# Mutations in a minibinder designed against a putative N-acetyltransferase

The target was a putative N-acetyltransferase from Bacillales.

Target sequence: MIVPINTSMQEDIRNFFVKHWGSTQMVVSSGTYDCAEVEGFVYMNTNQIHGLVTYVIRDEEVEIISLDSLIENSGIGSHLLHAVEEIGMQHGVKQLIVITTNDNLRALGFYQRRGYRLERIIHDAVTRARKLKATIPHVGYDKIPLLDEILLIKKLKEQK

Starting binder (74 residues): MTDQEIYDELFQVRLEVNKHLGGHYAYPSEVSPEELRKQMNLVEEAIEENINLSEEDKKKLREKVKELRELLDQ

In silico complex, binder last:
Amino acid sequence: MIVPINTSMQEDIRNFFVKHWGSTQMVVSSGTYDCAEVEGFVYMNTNQIHGLVTYVIRDEEVEIISLDSLIENSGIGSHLLHAVEEIGMQHGVKQLIVITTNDNLRALGFYQRRGYRLERIIHDAVTRARKLKATIPHVGYDKIPLLDEILLIKKLKEQK
Amino acid sequence: MTDQEIYDELFQVRLEVNKHLGGHYAYPSEVSPEELRKQMNLVEEAIEENINLSEEDKKKLREKVKELRELLDQ
């Protein structure tokens, strides 16, 4: 069951990020985020978080900050993404965006199959982030060097 | 191996366990030996709790973390 994040969940959200990623803090070209303190949804199963999406709302867009699913090929990721897209529609934003690192080919496939398009490559974005946070590893999925960010956009239909 | 190089290898194990669907990854603020031991414990816990990995794969990942811990401990 998908539930909006509320303040009673904050420690569980923090523990999820710390367990699976070692921290709640992300440095992205769009900003620095503590993912335990932004809006999102959880996919709950038997009082355990099995999926988690976080986002921020700006004037013209919703940015997906993180999306995690612990169960492969379960539809959890798609359901969580849809929930954020509905938030965007309810707020009348023009688009959803996601910024992912260049190594994450699975994410690129996931978003493109769901109507997101590659908008631009932010060259050396990870390299610059590593100057600010030296702990950022040098290689990611499939031993691909962590160098760039890729911005993907899904435009929402305008309402007049 | 430096502490950062040990973390780089541990991060590879973390990526095998976790399937991230977008955004950046989160990273610890430091990679001191004390922090690395905490991170190794967290990765081992995530391996054991994972429902997608085979027991053979979990064994390989546990052995990798054990190797990294030995490198850290000298």
């Amino acid at each position: 069951m998908i539930v909006p994040i509320n303040t009673s969940m904050q420690e569980d959200i923090r523990n999820f990020f710390v367990k699976h990623w070692g921290s709640t803090q992300m440095v992205v070209s769009s900003g620095t985020y503590d993912c335990a303190e932004v809006e999102g949804f959880v996919y709950m199963n038997t009082n355990q978080i099995h999926g988690l999406v976080t986002y921020v709302i700006r004037d013209e867009e919703v940015e997906i900050i993180s999306l995690d699913s612990l169960i492969e090929n379960s539809g959890i990721g798609s359901h969580l993404l849809h929930a954020v897209e509905e938030i965007g529609m309810q707020h009348g934003v023009k688009q959803l965006i996601v910024i992912t690192t260049n190594d994450n080919l699975r994410a690129l496939g996931f978003y493109q199959r769901r109507g997101y398009r590659l908008e631009r490559i932010i060259h050396d974005a990870v390299t610059r982030a590593r100057k600010l946070k030296a702990t950022i590893p040098h290689v990611g999925y499939d031993k691909i060097p962590l160098l760039d960010e890729i911005l993907l956009i899904k435009k929402l239909k305008e309402q007049k | 191996m430096t502490d950062q190089e040990i973390y780089d290898e541990l991060f590879q194990v973390r990526l095998e366990v976790n399937k991230h669907l977008g955004g950046h990854y989160a990273y610890p603020s430091e990679v001191s030996p004390e922090e690395l031991r905490k991170q190794m414990n967290l990765v081992e816990e995530a391996i054991e709790e994972n429902i997608n990995l085979s027991e053979e794969d979990k064994k390989k990942l546990r052995e990798k973390v054990k190797e990294l811990r030995e490198l850290l401990d000298q």

All structures and binding effects described here were computed, and would need experiments to confirm them.

## 1. Y25L/A26L/L42K/I51A

Four mutations were made in the starting design, which served as the first reference. Binder Tyr25 hydrogen-bonded to target Asp103 amid Trp21, Thr101 and Tyr141, and binder Ala26 touched target Ser23 and Met26. Binder Leu42 and Ile51 lay against target Val18/Lys19 and Ile71, respectively. Predicted affinity turned out far lower. The mutant could not be placed reliably on the target, so no contact could be blamed.

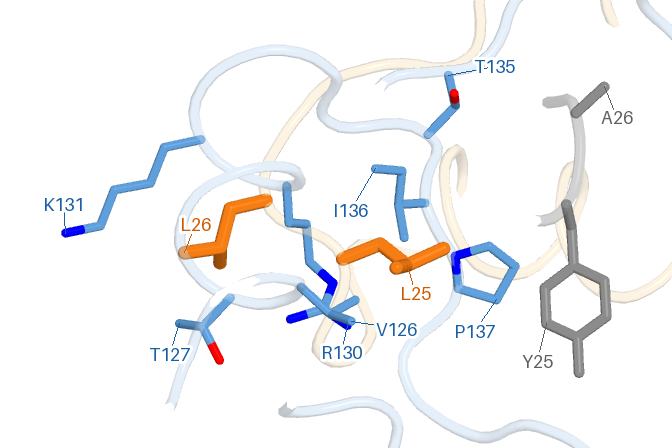
Y25L and A26L overlaid on the reference pose near target Thr135, Ile136 and Pro137, with old side chains gray, new ones orange and target residues blue. Throughout, dashed lines are the polar contacts of just the one model drawn; the discussion ignores those that don't recur across predictions.

## 2. H24S/E30D

Binder loop residue His24 lay among target Val27, Val28, Thr101 and Glu149, hydrogen-bonding to Glu149 and the Val27 backbone. Binder Glu30 only grazed target Thr135. Compared with the reference, the mutant was predicted to bind tighter, and it became the new reference. Ser24 touched target Met26 and paired backbones with Ile65, binder Gly22 gained a backbone bond to target Leu67, and Asp30 stayed peripheral. Removing the ring may have let the loop settle against the target's strands, although neither mutation was tested alone.

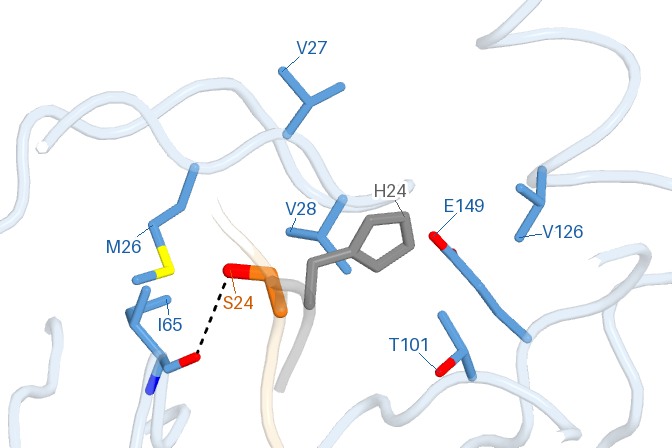
H24S with target Met26, Val27, Val28, Ile65 and Glu149.

## 3. K19R/G22H

In the binder loop, Lys19 lay against target Glu72 and the like-charged Arg106, while Gly22 paired backbones with target Leu67. Computed affinity stood far below that of the reference. No dependable pose emerged. A side chain at position 22 may have crowded the closely fitted loop, but the arginine could also have contributed.

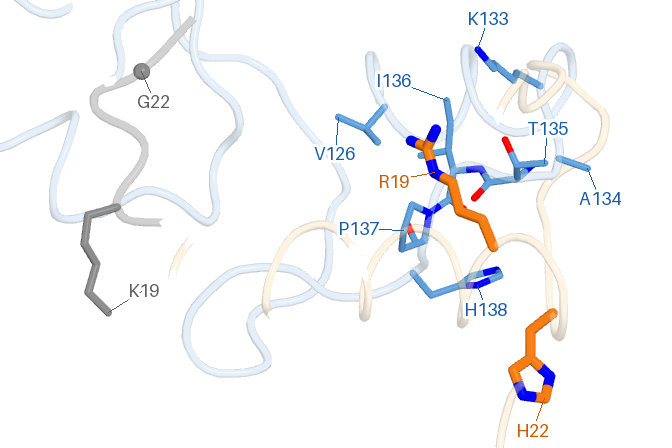
G22H and K19R overlaid on the reference pose, with target Lys133, Thr135, Ile136 and Pro137.

## 4. A46V

Ala46, in the binder's second helix, scarcely reached target Lys19 and His20. Swapping in valine left a stronger predicted binder, which became the reference. Val46 rested against both residues, probably filling a gap beside the lysine's hydrocarbon stem and the histidine ring. This apparently outweighed the loss of packing between binder Gln12 and target Lys143, and between binder Glu49 and target Lys19.

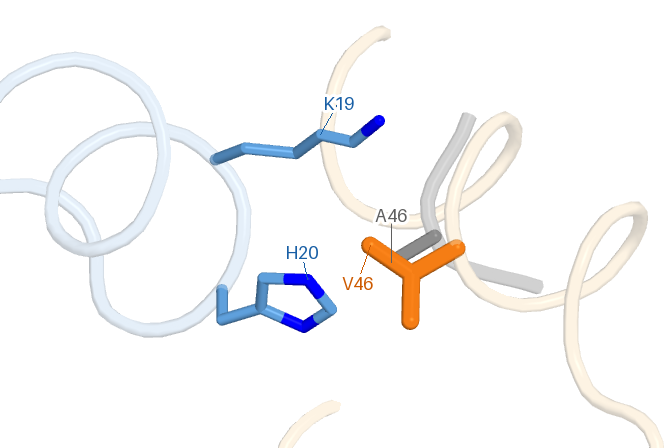
A46V with target Lys19 and His20.

## 5. D8L

Asp8, in the binder's first helix, lay against target Pro137. Introducing leucine brought a decline in predicted binding. Leu8 still touched the proline, but binder Tyr7 lost it, and binder Gln4 left target Thr135 for the Ala134 backbone. The greasier side chain may have shifted the start of the helix, at a cost that new bonds from binder Arg14 did not repay.

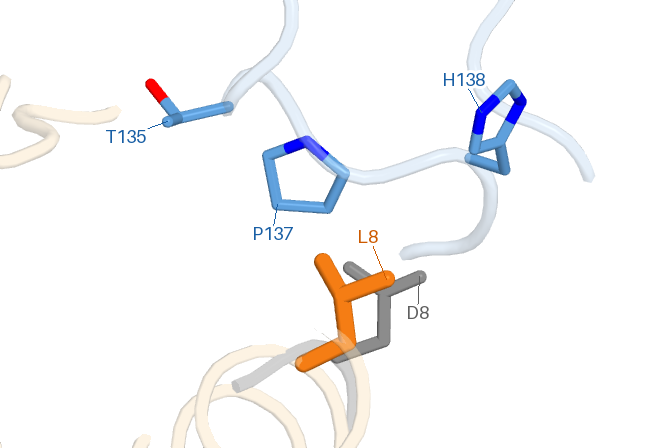
D8L with target Thr135, Pro137 and His138.

## 6. A26P

Binder loop residue Ala26 touched target Met26. In the modelled complex, the proline mutant bound about as favorably as the reference, which was retained. Pro26 also reached target Trp21, Ser23 and Thr24, while binder His20 lost contact with target Ser66. The loop seemed to accommodate the rigid ring without profiting from the extra contact.

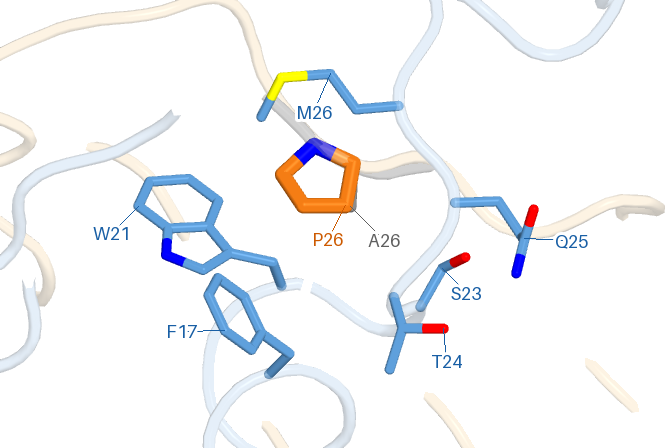
A26P with target Trp21, Ser23, Thr24 and Met26.

## 7. L21N/G23R

Binder Leu21 nestled among target Leu67, Arg106 and Phe110, its backbone bonded to Leu67 and Tyr111. Binder Gly23 skimmed the target strands around Ile65 and Ile99. Predicted affinity turned out much lower. Asn21 lost the leucine's packing and backbone bonds, while Arg23 lay against target Trp21 and formed a salt bridge with Asp68. The loop had apparently been displaced, whether by losing a hydrophobic anchor or by gaining a long side chain.

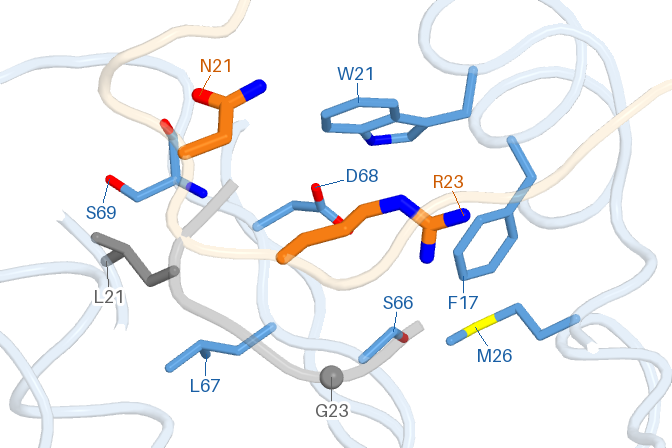
G23R and L21N with target Trp21, Leu67 and Asp68, the reference overlaid on the mutant's pose.

## 8. K19P/L21Q

Binder Lys19 now formed a salt bridge with target Glu72 and a backbone bond with Ser69, close to Arg106. Binder Leu21 occupied the site at target Leu67, Arg106 and Phe110. Against the reference, the mutant was predicted to bind more weakly. Pro19, lacking both a charge and a backbone NH, kept only the Arg106 contact. Gln21 preserved the backbone bonds but no longer met Arg106. Either those losses or a polar amide beside Phe110 could have been responsible.

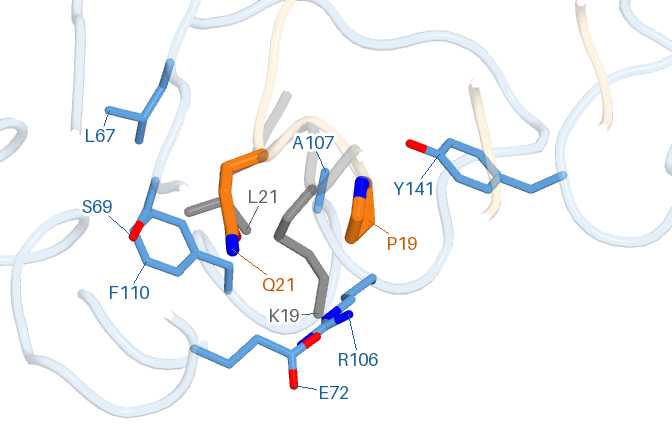
L21Q and K19P with target Leu67, Ser69, Glu72, Arg106 and Phe110.

## 9. Q12N/G23F/L42F/E49N

Binder Gln12 hydrogen-bonded to the backbone of target Val139 and Gly140, and binder Gly23 skimmed the target strands. In the binder's second helix, Leu42 covered target Val18 and Lys19, and Glu49 formed a salt bridge with that lysine. Computed affinity fell below that of the reference. The shorter Asn12 lost the hydrogen bonds, and Asn49 lost the salt bridge. Phe42 kept the leucine's partners, while Phe23 reached target Val28, Thr101 and Glu149. The added aromatic contact probably failed to offset the polar losses.

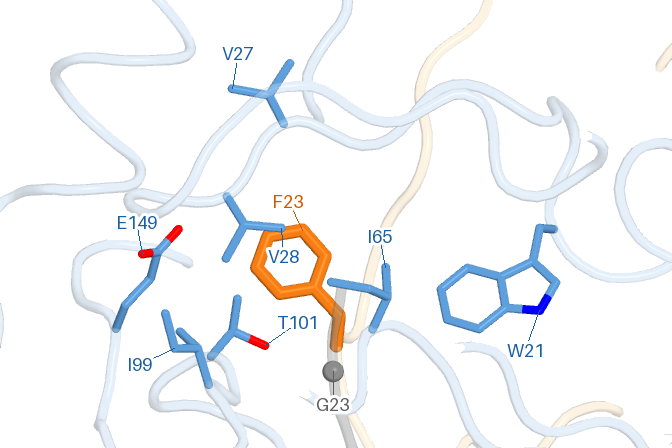
G23F with target Val28, Thr101 and Glu149.

## 10. L15E/K19M

Leu15, in the binder's first helix, rested on target Trp21, Gly140 and Tyr141, and binder Lys19 paired with target Glu72. The two substitutions left a weaker predicted binder. Glu15 bonded to the Tyr141 backbone but lost Trp21 and brought a negative charge near target Asp103. Met19 could not form the salt bridge, and binder Gln12 lost its hydrogen bonds. Poorer charge matching at either site was a plausible cause.

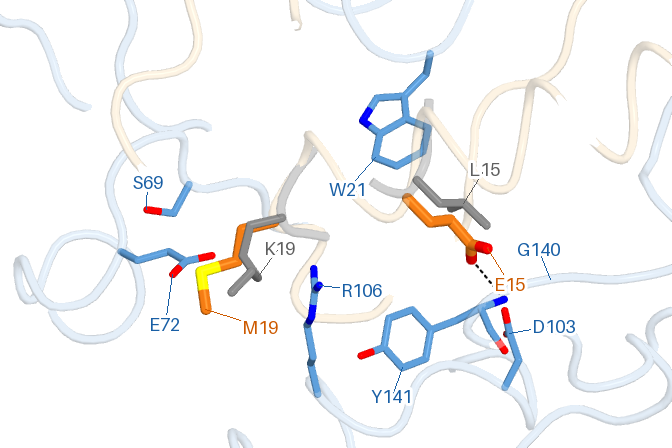
K19M and L15E with target Trp21, Glu72, Asp103 and Tyr141.

## 11. D8H/G22W/P28L/V46L

Binder Asp8 touched target Pro137, and the backbones of binder Gly22 and Pro28 bonded to target Leu67 and Thr135, respectively. Binder Val46 lay against target Lys19 and His20. The mutations brought a steep decline in predicted binding. Both leucines preserved the earlier contacts, and His8 added a bond to the Thr135 backbone, although binder Gln4 and Tyr7 shifted. Trp22 lost the backbone bond and took up the Leu67/Arg106/Phe110 site used by binder Leu21, suggesting a distorted loop, though its effect was not isolated.

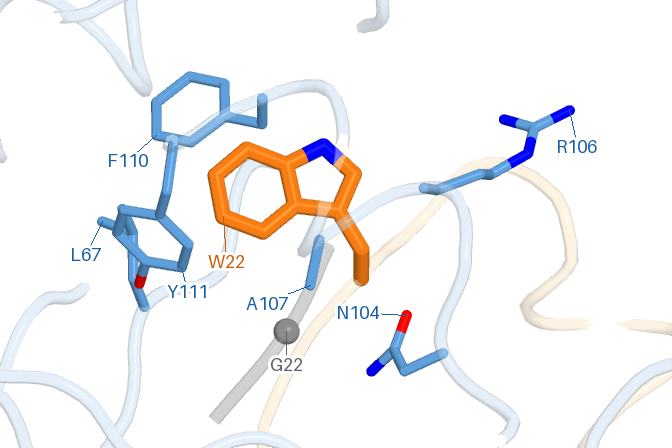
G22W with target Leu67, Arg106 and Phe110, the reference overlaid on the mutant's pose.

## 12. Y25I

Binder Tyr25 hydrogen-bonded to target Asp103 and also contacted Trp21, Thr101 and Tyr141. In the model, the isoleucine mutant bound about as favorably as the reference and was not carried forward. Ile25 kept only the Trp21 contact, while binder Gln12 and Ala26 picked up target Lys143 and Thr24, respectively. The tyrosine thus appeared less important than its many contacts had implied.

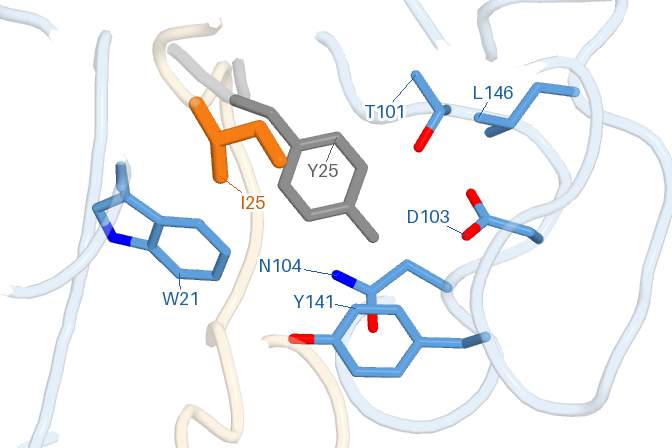
Y25I with target Trp21, Thr101, Asp103 and Tyr141.

## 13. L15R/N18Y

Binder Leu15 rested on target Trp21, Gly140 and Tyr141. Binder Asn18, at the start of the loop, touched target Trp21 and hydrogen-bonded to His20 and, through its backbone, Tyr141. Predicted affinity turned out far lower. Arg15 bonded to Tyr141 but lost Trp21, and Tyr18 moved to target Asp68, Ser69 and Leu70. The larger side chains probably broke up the compact network around target His20 and Trp21.

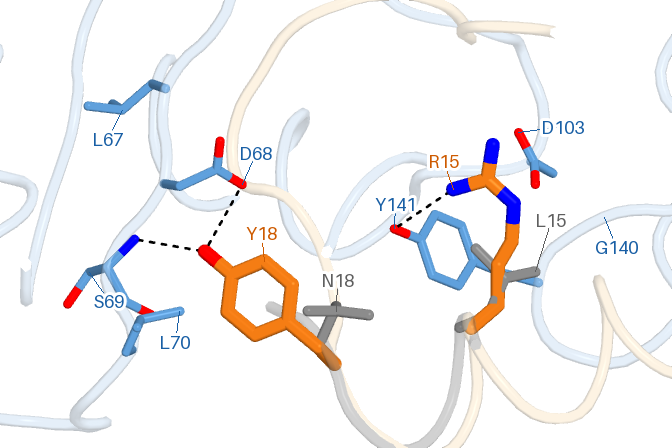
N18Y and L15R with target Asp68, Ser69, Leu70, Gly140 and Tyr141.

## 14. V31I

Val31, late in the binder loop, touched target Thr135. The isoleucine mutant and the reference were predicted to bind about equally, so valine stayed. Ile31 made the same contact, and its extra carbon apparently found nothing more to cover.

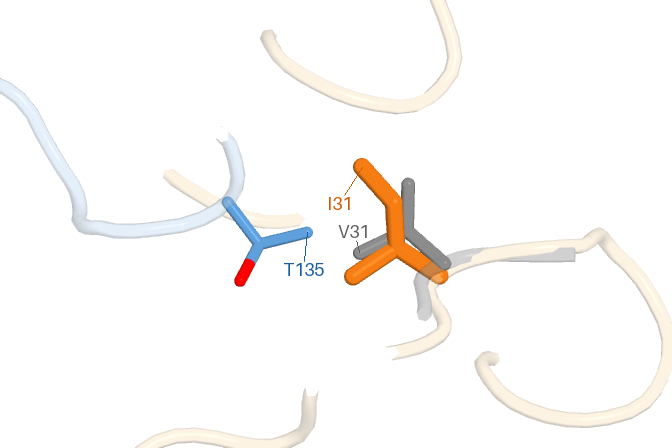
V31I with target Thr135.

## 15. Y7N/L21F/S24Y/A26F

Binder Tyr7 lay on target Pro137, and binder Leu21 filled the site at target Leu67, Arg106 and Phe110. Binder Ser24 and Ala26 both touched target Met26, with the serine also meeting Val28 and the Ile65 backbone. Computed affinity stood far below that of the reference. Asn7 traded the proline for a bond to the Thr135 backbone, and Phe21 kept the leucine's contacts. Tyr24 bonded to target Glu149 but lost Ile65, while Phe26 spread as far as target Phe17 and Cys35. Three new rings may have overfilled the site, since binder Arg14 and Asn18 also stopped packing against target His20.

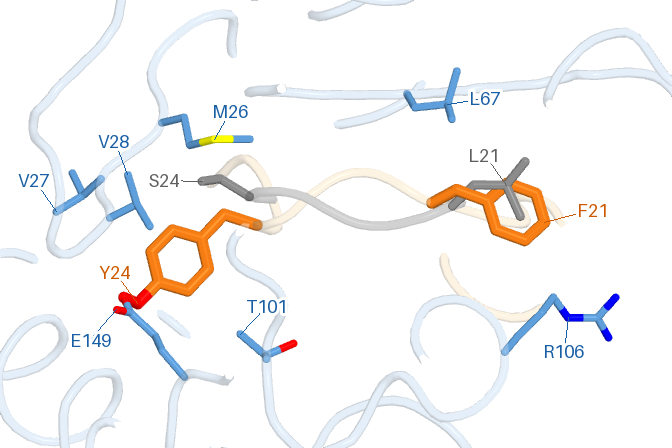
S24Y and L21F with target Met26, Val28, Leu67, Arg106 and Glu149.

## 16. Y27V/I51F/N52D/L61A

Binder Tyr27 lay against target Ile136 and Pro137, its backbone bonded to Ser23 and Lys133. After the second helix, binder Ile51 touched target Ile71, and binder Asn52 bonded to the backbone of target Leu70 and Glu72. Binder Leu61, in the third helix, had no lasting target contact.

These substitutions left a stronger predicted binder, which became the reference. Val27 kept the backbone bonds and fitted against target Lys133, Thr135 and Ile136, while Phe51 covered target His50, Leu70 and Ile71. Asp52 kept the Glu72 backbone bond despite the like charge, and Ala61 remained outside the interface. Binder Gly23 regained a backbone bond to target Ile99. Better packing at positions 27 and 51 was a plausible explanation, but no mutation could be credited individually.

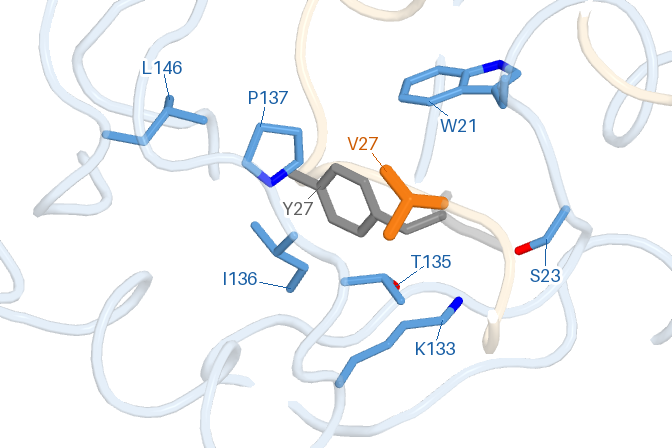
Y27V with target Ser23, Lys133, Thr135, Ile136 and Pro137.

## 17. S24E

Binder Ser24 now touched target Met26 and Val28 and hydrogen-bonded to the Val27 backbone. Introducing glutamate produced essentially no shift in predicted binding, and serine was kept. Glu24 lay along all three residues but lost the hydrogen bond and approached the like-charged target Glu149. Added packing may have balanced these costs.

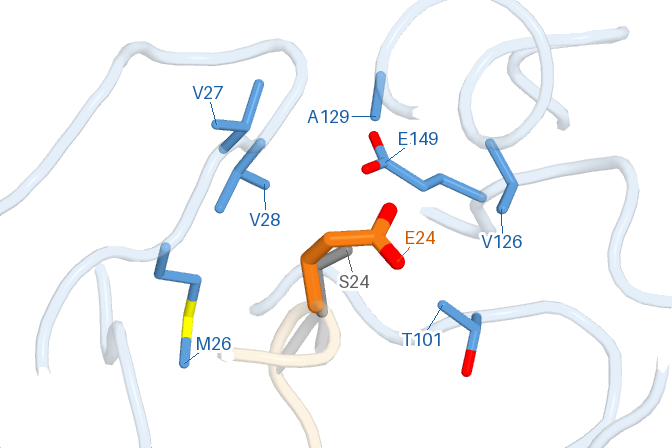
S24E with target Met26, Val27, Val28 and Glu149.

## 18. Y25M/P28L/K38R/L42E

Binder Tyr25 contacted target Thr101 and Leu146 and bonded to Asp103, while binder Pro28 touched target Gly22 and bonded to Thr135. In the binder's second helix, Lys38 grazed target Val18, and Leu42 covered Val18 and Lys19. In the modelled complex, the mutant bound about as favorably as the reference, which was retained. Met25 lost Asp103 but reached target Ile136 and the Val27 backbone. Leu28 kept the Thr135 bond, Arg38 stayed marginal, and Glu42 kept the leucine's partners. These positions appeared tolerant, although opposing effects could have cancelled.

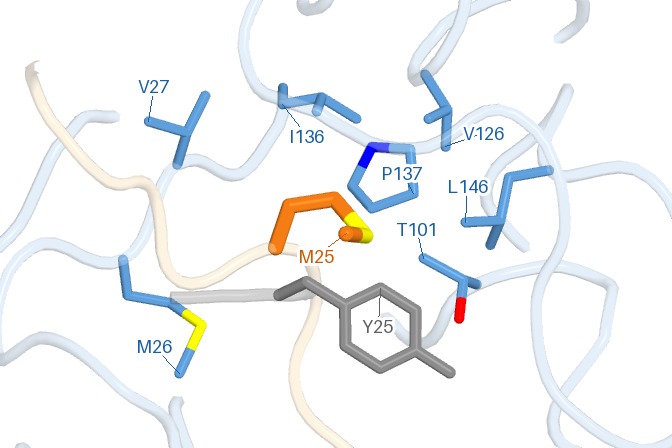
Y25M with target Val27, Thr101, Ile136 and Leu146.

## Final design

The best design was mutant 16, which carried H24S/Y27V/E30D/A46V/I51F/N52D/L61A. It had a confidently modelled interface and was predicted to bind far better than the starting design.

Final sequence: MTDQEIYDELFQVRLEVNKHLGGSYAVPSDVSPEELRKQMNLVEEVIEENFDLSEEDKKKAREKVKELRELLDQ

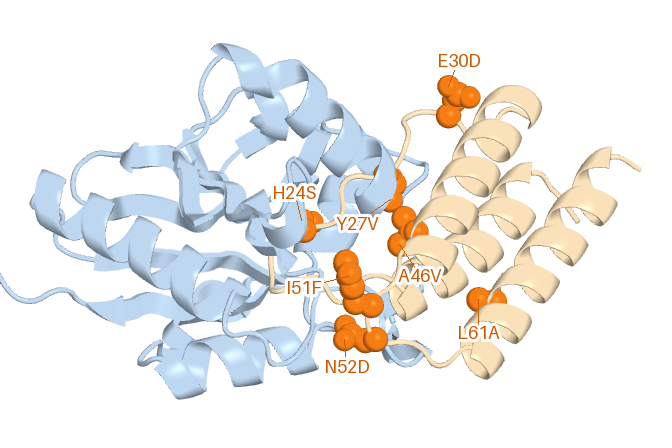
The final complex, with the target pale blue, the binder pale orange and side chains that differ from the start as orange spheres.

## What the target wants from a binder

The predictions favored a closely fitted binder loop, spanning residues 18–28 and held largely by backbone hydrogen bonds. Its core was the compact, polar Asn18 beside target His20, binder His20 bonded to target Asp68, and the hydrophobic Leu21 against target Leu67 and Phe110. Glycines at 22 and 23 kept the chain close to the target's strands. Every mutant that replaced either glycine or Leu21 fared worse, though each carried other mutations too.

Around the loop, the models favored hydrophobic side chains of matching size: Leu15 on target Tyr141, Val46 on target Lys19 and His20, and, as part of a joint change, Val27 near target Ile136 and Phe51 over target Leu70 and Ile71. Only the gain from Val46 was isolated. Binder Tyr7 and Phe11 covered target Pro137, Gln12 reached the backbone of target Val139 and Gly140, and Glu45 and Glu49 paired with target Lys19.

Binder position 24 accepted serine or glutamate, 25 tyrosine or isoleucine, 26 alanine or proline, and 31 valine or isoleucine. The predictions argued against leucine at position 8 and, from combined mutants, against charge at 15, replacing binder Lys19, polar side chains at 21 and extra bulk at 18, 22 or 23.